# Mutations in a nanobody designed against a WYL domain-containing protein

The target was a WYL domain-containing protein, and the sequence used may represent a single domain of it. The site lay mainly on its β-strands, where hydrophobic side chains were bordered by polar and charged residues, some of them in helical segments.

Target sequence: MKGLLLRTAITGERLEMIYLSAKGDITQRIIKVERIGEESFRAYCYTRKQSRTFKIDNILSIAPLKKRYNQGA

Starting nanobody (VHH) sequence: EVQLVESGGGLVQPGGSLRLSCAASGFTGIIIFEAWYRQAPGKGRELVAGINSNGITFYADSVKGRFTISRDNAKNTLYLQMNSLRPEDTAVYYCAAYTLDKESGRITSHWGQGTLVTVSS

In silico complex, binder last:
């Protein structure tokens, strides 16, 4: 997981992340990783149009943004 | 069709213990998160404890050190061991599972009907 975050922080590739919020809600987000700390990371959230800090342990699923989301037809 | 059935609720004295069970069947998709939520009268539903597909556990601050979530994969059952119960733990407890459809990217939540836990003298 940290390997993907580190690589995409450098490349700027967008990720689709499923995240457990502090309130216990399951959220689905498109992000670009900006910085990585030891237990947290900062990313721009395209859904909210702002950067936020996320806890690495609260990631439930994360992968490169797939074609199905970016259908340009 | 996914079905979640809770059991193990009841009336217990303060300081007592209960073990909740959630039997699951009919899985579709990939389970990414399983959890216990609770809802006290007049309050919103809150996360009590959760476990992700990698076995990482999550606990509300109010239950840390007293509750333990676990999963028996052979029985397809989620457990919540509740120790040192307090009157403020009184609520309906719900089992939940979240699944991800890899093709669509859609998340679906599945919920049980709830089991009542009452902590009172």
């Amino acid at each position: 997981m940290k390997g993907l975050l580190l690589r995409t922080a450098i490349t700027g590739e967008r990720l689709e992340m499923i995240y457990l919020s502090a309130k216990g809600d399951i959220t689905q987000r498109i992000i670009k990783v900006e910085r990585i700390g030891e237990e947290s990371f900062r990313a721009y959230c395209y859904t909210r149009k702002q950067s936020r800090t996320f806890k690495i342990d609260n990631i439930l699923s994360i992968a490169p943004l797939k074609k199905r989301y970016n259908q340009g037809a | 069709e996914v079905q979640l059935v809770e059991s193990g609720g009841g009336l217990v004295q303060p300081g007592g213990s209960l073990r909740l069970s959630c039997a699951a069947s009919g899985f579709t998709g990939i389970i990414i998160f399983e959890a216990w939520y609770r809802q006290a009268p007049g309050k919103g539903r809150e996360l009590v404890a959760g476990i992700n597909s990698n076995g990482i556990t999550f606990y509300a601050d109010s239950v840390k050190g007293r509750f333990t979530i676990s999963r028996d994969n052979a029985k397809n059952t989620l457990y919540l061991q509740m120790n040192s119960l307090r009157p403020e733990d009184t609520a309906v407890y719900y089992c939940a599972a979240y699944t991800l459809d890899k093709e669509s990217g859609r998340i679906t939540s599945h919920w049980g009907q709830g089991t009542l836990v009452t902590v009172s003298s």

Residues are numbered sequentially along each chain, without an antibody numbering scheme. In the starting binder, I32 and F33 of CDR1 together covered target I18, L20, I26 and L60, while F58 of CDR2 met target L20, D57 and N58. CDR3 lay against target I18 and I26, and its backbone hydrogen-bonded to target Q28 and R68. From the framework, Y37 hydrogen-bonded to the backbone of target G24, and L47 touched target L20 and G24.

All structures and binding effects described here were computed and would have to be confirmed by experiment. Each trial was compared with the baseline, the best design up to that point.

(1) N52G, in CDR2, was predicted to impair binding. The asparagine had only grazed target D57, I59 and L60, yet without it the binder could not be placed with confidence. Such light contacts hardly explain the loss, though glycine may have made the loop too flexible.

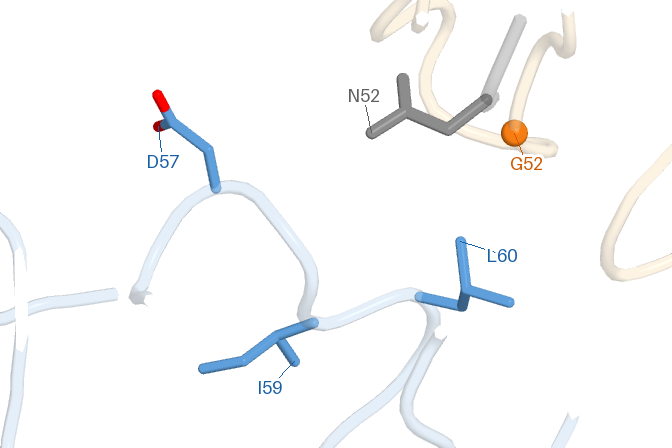
Binder mutation N52G, with the old side chain in gray, the new residue in orange and target D57, I59 and L60 in blue. These views use one predicted model apiece and draw its polar contacts as dashes; the description keeps to bonds found in a majority of the models.

(2) With Y98R and S104M together in CDR3, computed binding went down sharply. Y98 had rested on target I26, the backbone of S104 had hydrogen-bonded to target R68, and the variant had no reliable pose. Replacing a ring with a charge beside isoleucine is a plausible cause, but the mutations were not tested separately.

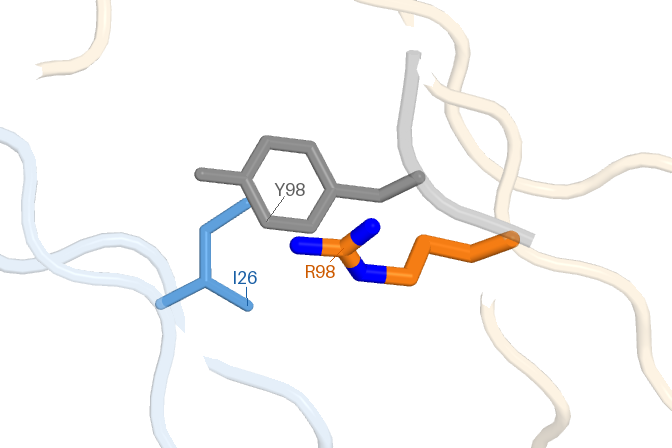
Binder mutation Y98R beside target I26.

(3) F33Y, in CDR1, was predicted to impair binding. Tyrosine met the same target residues as phenylalanine (L20, I26 and L60), so no lost contact explains the result. Its hydroxyl may have been costly to bury among side chains that offer no hydrogen-bond partner.

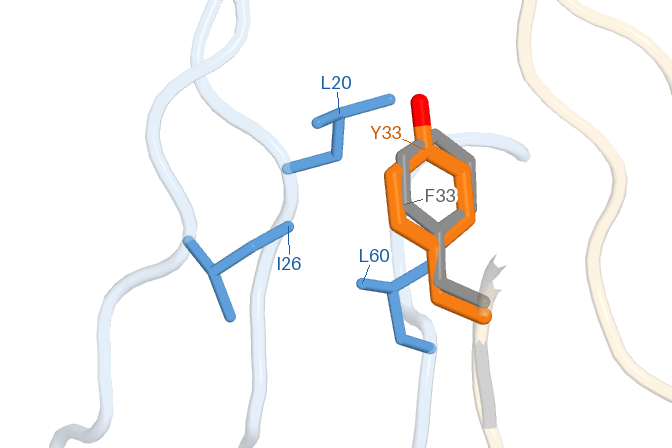
Binder mutation F33Y with target L20, I26 and L60.

(4) G105Q, in CDR3, left computed binding about the same and was not kept. Both residues hydrogen-bonded to target Q28 through their backbone, which probably explains why adding a side chain mattered little.

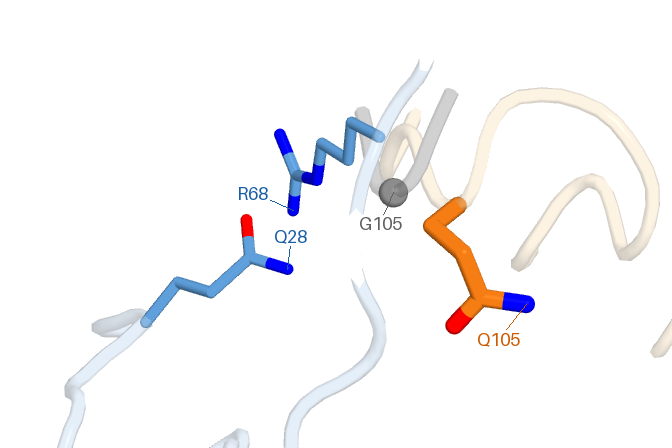
Binder mutation G105Q near target Q28 and R68.

(5) After F58M in CDR2, computed binding went down. The ring had spanned target L20, D57 and N58, whereas methionine retained only L20. A broad, flat side chain seemed better able to cover both the strand and the adjoining helical residues.

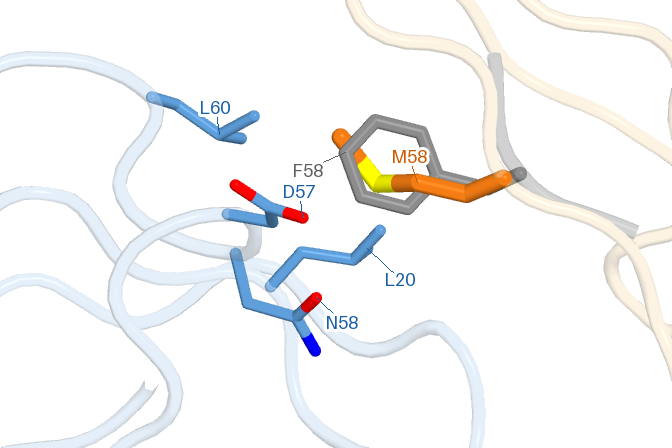
Binder mutation F58M with target L20, D57, N58 and L60.

(6) F33L was predicted to impair binding severely. Phenylalanine had bridged target L20, I26 and L60, and the leucine variant yielded no trustworthy pose. Hydrophobic character alone was apparently insufficient here.

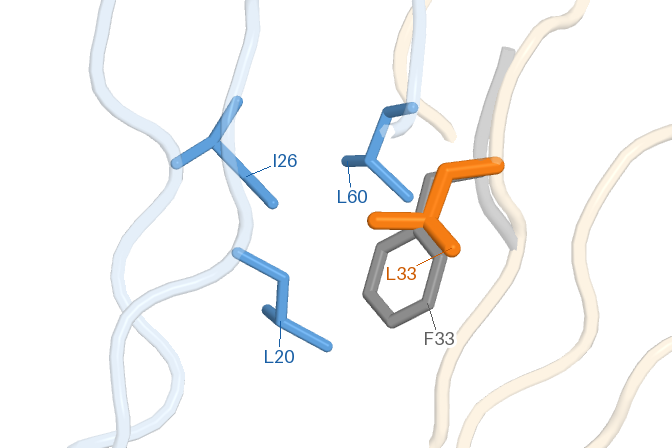
Binder mutation F33L, laid onto the earlier design's pose, with target L20, I26 and L60.

(7) Together, I56L in CDR2 and Y98F in CDR3 were predicted to improve binding, and both entered the baseline. L56 settled against target D57, which isoleucine had only brushed, while F98 preserved the contact with target I26. Leucine's shape may have fitted better, and losing a hydroxyl may have suited the nonpolar I26, but neither mutation can be credited alone.

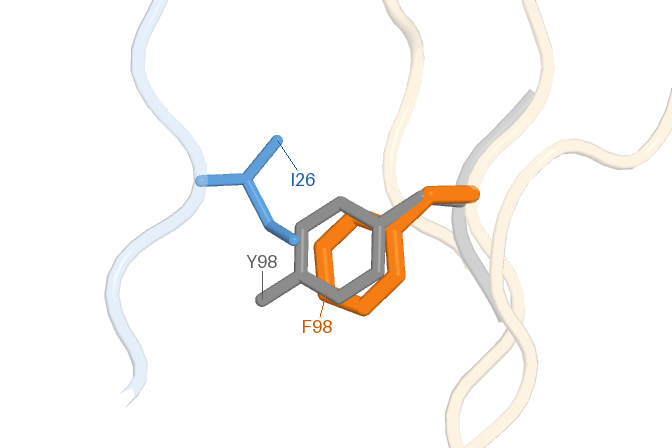
Binder mutation Y98F beside target I26.

(8) I32M, in CDR1, sent computed binding down steeply. Isoleucine had sat firmly against target I18, whereas methionine made only glancing contact with target I18, L60 and S61. The flexible, unbranched chain probably filled this space less snugly.

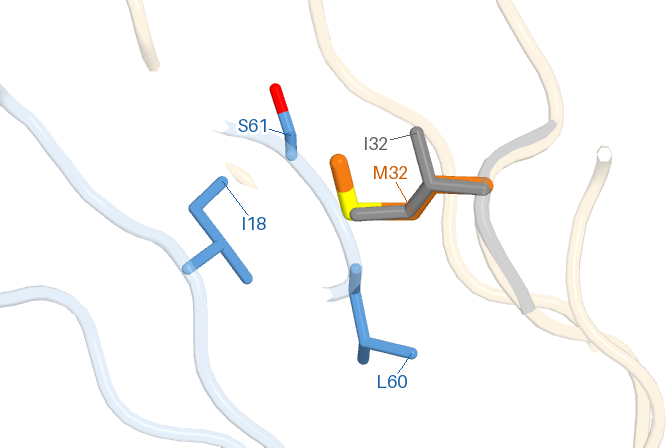
Binder mutation I32M with target I18, L60 and S61.

(9) F58P was predicted to impair binding greatly. Proline lost target D57 and N58 and scarcely reached target L20, and binder L47 also lost its contact with target G24. Besides removing the ring, proline may have distorted the local backbone.

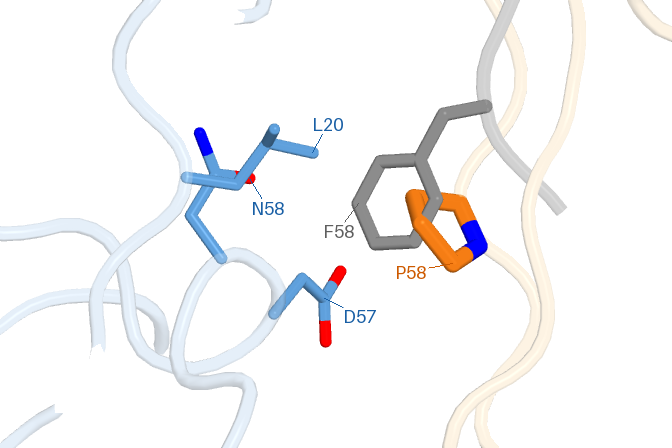
Binder mutation F58P with target L20, D57 and N58.

(10) With I107L in CDR3, computed binding went up, and the mutation was carried forward. Isoleucine had contacted target I18 and Q28, while leucine kept only I18. The contacts do not account for the gain, although the different branching may have eased the fit against I18.

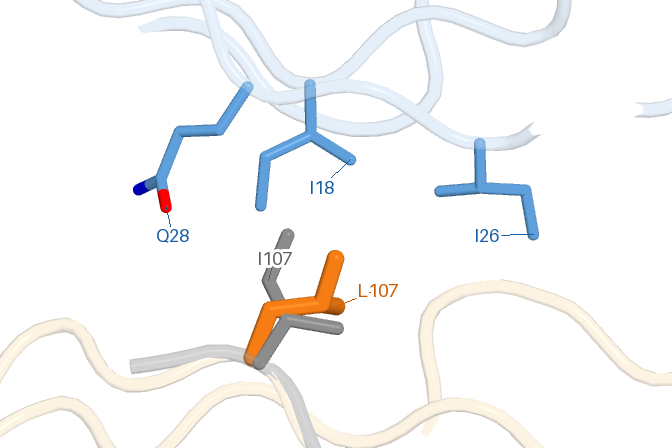
Binder mutation I107L with target I18, I26 and Q28.

(11) F33L, repeated on the updated baseline, was predicted to impair binding. Leucine held target I26 and L60 but lost L20, and a new contact between binder I32 and target L60 did not compensate. The smaller side chain seemed unable to span the whole patch.

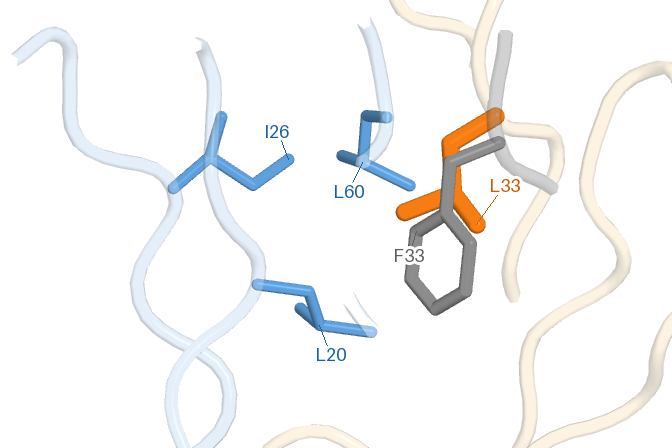
Binder mutation F33L with target L20, I26 and L60.

(12) I32L left computed binding essentially unchanged, so the baseline retained isoleucine. Leucine kept target I18 and added target L60 and S61, a reminder that touching more residues need not raise predicted affinity.

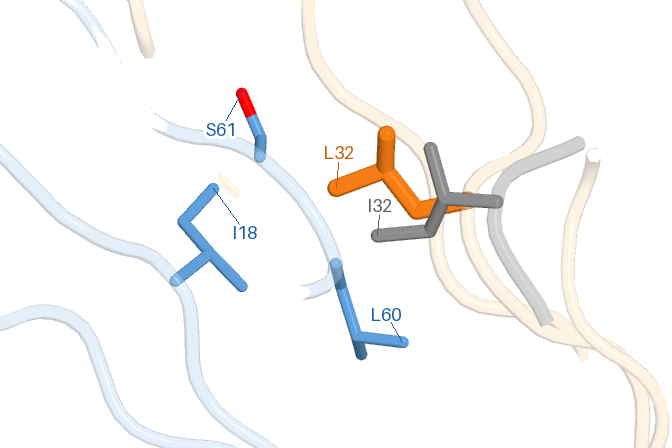
Binder mutation I32L with target I18, L60 and S61.

(13) Following L56V, computed binding went down. Leucine had leaned on target D57, but valine made no consistent contact with the target. Given the marginal contact of the original isoleucine, this suggested that β-branched residues reached D57 less well.

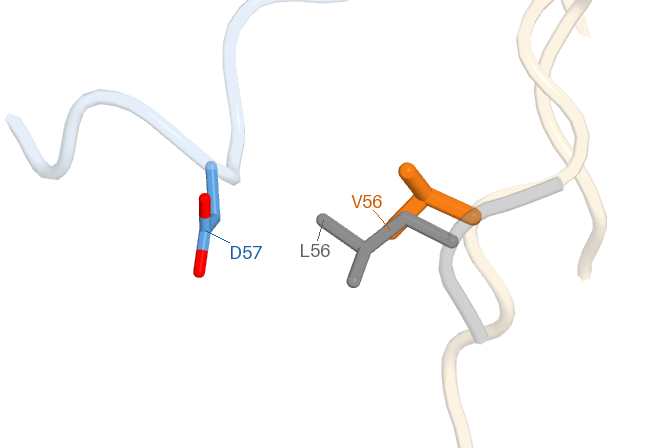
Binder mutation L56V beside target D57.

(14) F33M was predicted to impair binding. Methionine maintained target L20 and L60 but gave up I26. Like leucine in trial 11, it covered only part of the surface that the ring had occupied.

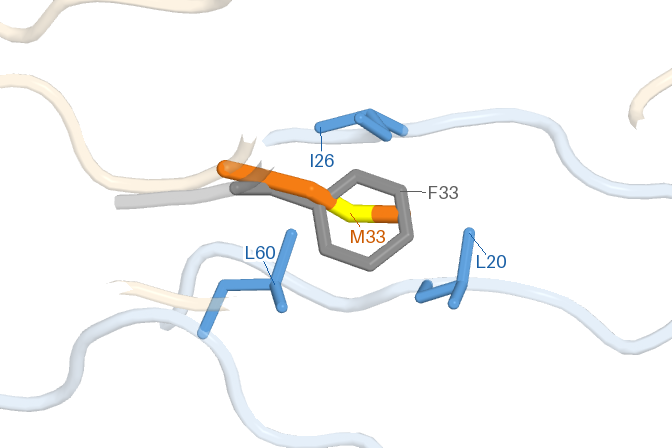
Binder mutation F33M with target L20, I26 and L60.

(15) When N52W in CDR2 was combined with S104E in CDR3, computed binding went down by a large margin. In the baseline, N52 lightly touched target D57 and L60, and S104 grazed target K66; the variant could not be positioned reliably. Tryptophan may have been too bulky, but its effect cannot be separated from that of the glutamate.

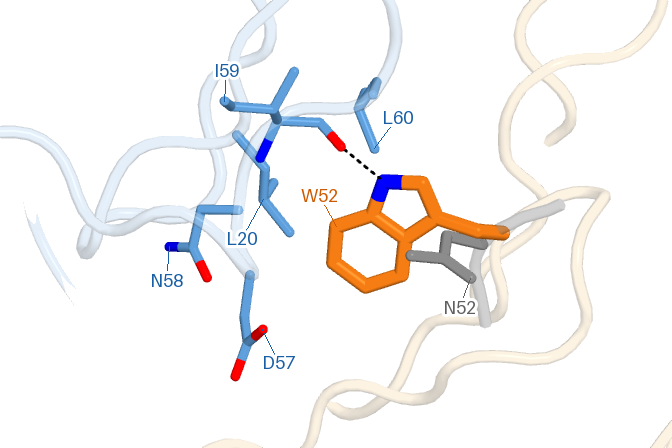
Binder mutation N52W with target L20, D57, N58, I59 and L60.

(16) F33N was predicted to impair binding heavily. The ring that had contacted target L20, I26 and L60 was gone, and no dependable pose emerged. A small polar amide was presumably a poor partner for these aliphatic side chains.

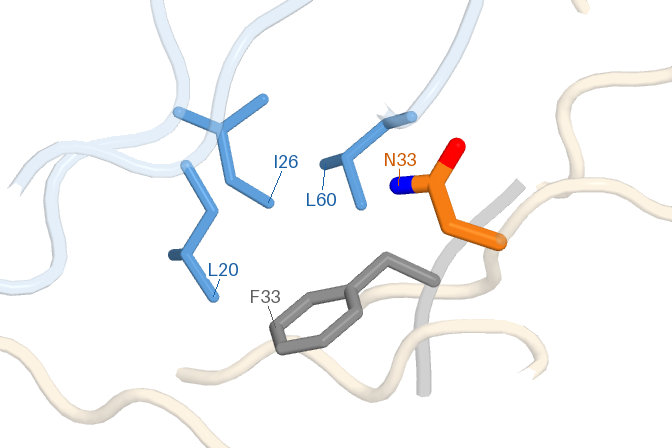
Binder mutation F33N with target L20, I26 and L60.

(17) F33I drove computed binding far down. Isoleucine retained target L60 but lost L20 and I26, and the binder shifted. Binder N52 gained a hydrogen bond to the backbone of target L60, binder F58 also met L60, and the backbone of binder L107 bonded to target Q28. Meanwhile, binder L56 lost target D57, and binder F58 lost target D57 and N58. The ring at position 33 therefore seemed to help set the orientation of the whole binder.

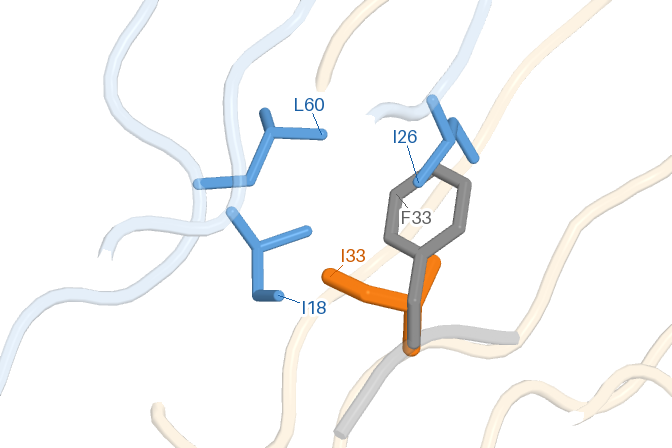
Binder mutation F33I, with the old binder laid onto the new pose, beside target I18, I26 and L60.

(18) L100Y, in CDR3, was predicted to improve binding and joined the baseline. Tyrosine kept leucine's contact with target I18, added target S61 and hydrogen-bonded to target E16. Farther along the loop, binder K102 and E103 gained backbone hydrogen bonds to target R68, and E103 formed a salt bridge with target K66. Unlike at position 33, the hydroxyl found a polar partner, and it may have helped seat the rest of the loop.

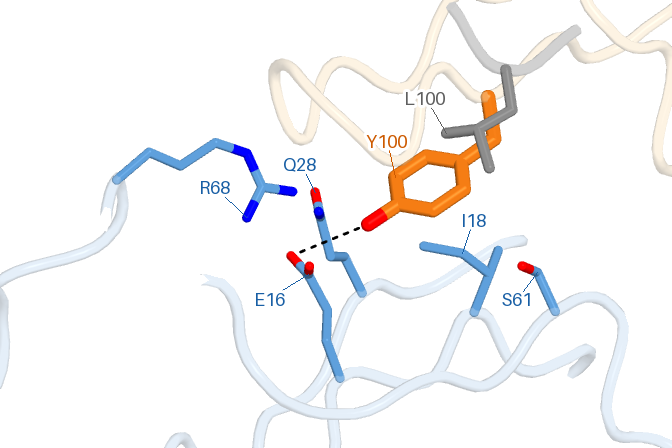
Binder mutation L100Y with target E16, I18, Q28, S61 and R68.

(19) When I32L was tried on this baseline, computed binding went down. Leucine kept target I18 but exchanged target L60 for S61. Binder Y100 lost its own contact with S61, and the bonds from binder K102 to target R68 and from binder E103 to target K66 disappeared. Competition with Y100 for space could explain why a mutation that was neutral in trial 12 now carried a cost.

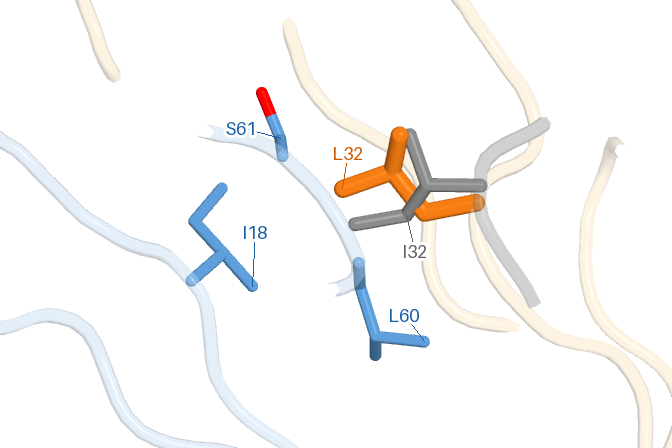
Binder mutation I32L with target I18, L60 and S61.

The best design came from trial 18 and carried I56L, Y98F, L100Y and I107L. It was predicted to bind far better than the starting nanobody, and its interface was modelled with confidence.

Final sequence: EVQLVESGGGLVQPGGSLRLSCAASGFTGIIIFEAWYRQAPGKGRELVAGINSNGLTFYADSVKGRFTISRDNAKNTLYLQMNSLRPEDTAVYYCAAFTYDKESGRLTSHWGQGTLVTVSS

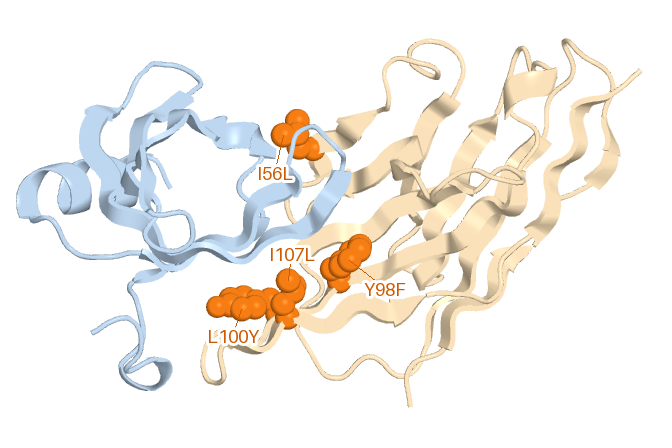
The final complex, with the target in pale blue, the binder in pale orange and the side chains that differ from the start as orange spheres.

Overall, the predictions favored a binder that covered the target's hydrophobic strands with closely fitting nonpolar side chains. Phenylalanine at binder position 33, spanning target L20, I26 and L60, outperformed every replacement tried. Phenylalanine was also preferred at 58, across target L20, D57 and N58, and isoleucine was the safest choice at 32, against target I18 and L60. Leucine suited binder position 107 beside target I18 and position 56 beside target D57, while binder F98 on target I26 was supported only in combination with L56.

Polar groups were favored where they had partners. Binder Y100 joined hydrophobic contact to a hydrogen bond with target E16, binder E103 paired with target K66, and the CDR3 backbone engaged target Q28 and R68. Framework Y37 and L47 also contacted the target but were never varied. The predictions argued against aliphatic or polar residues at binder position 33, methionine at 32 or 58, proline at 58, glycine at 52, valine at 56, and leucine at 32 alongside Y100. Y98R with S104M and N52W with S104E were strongly disfavored as pairs.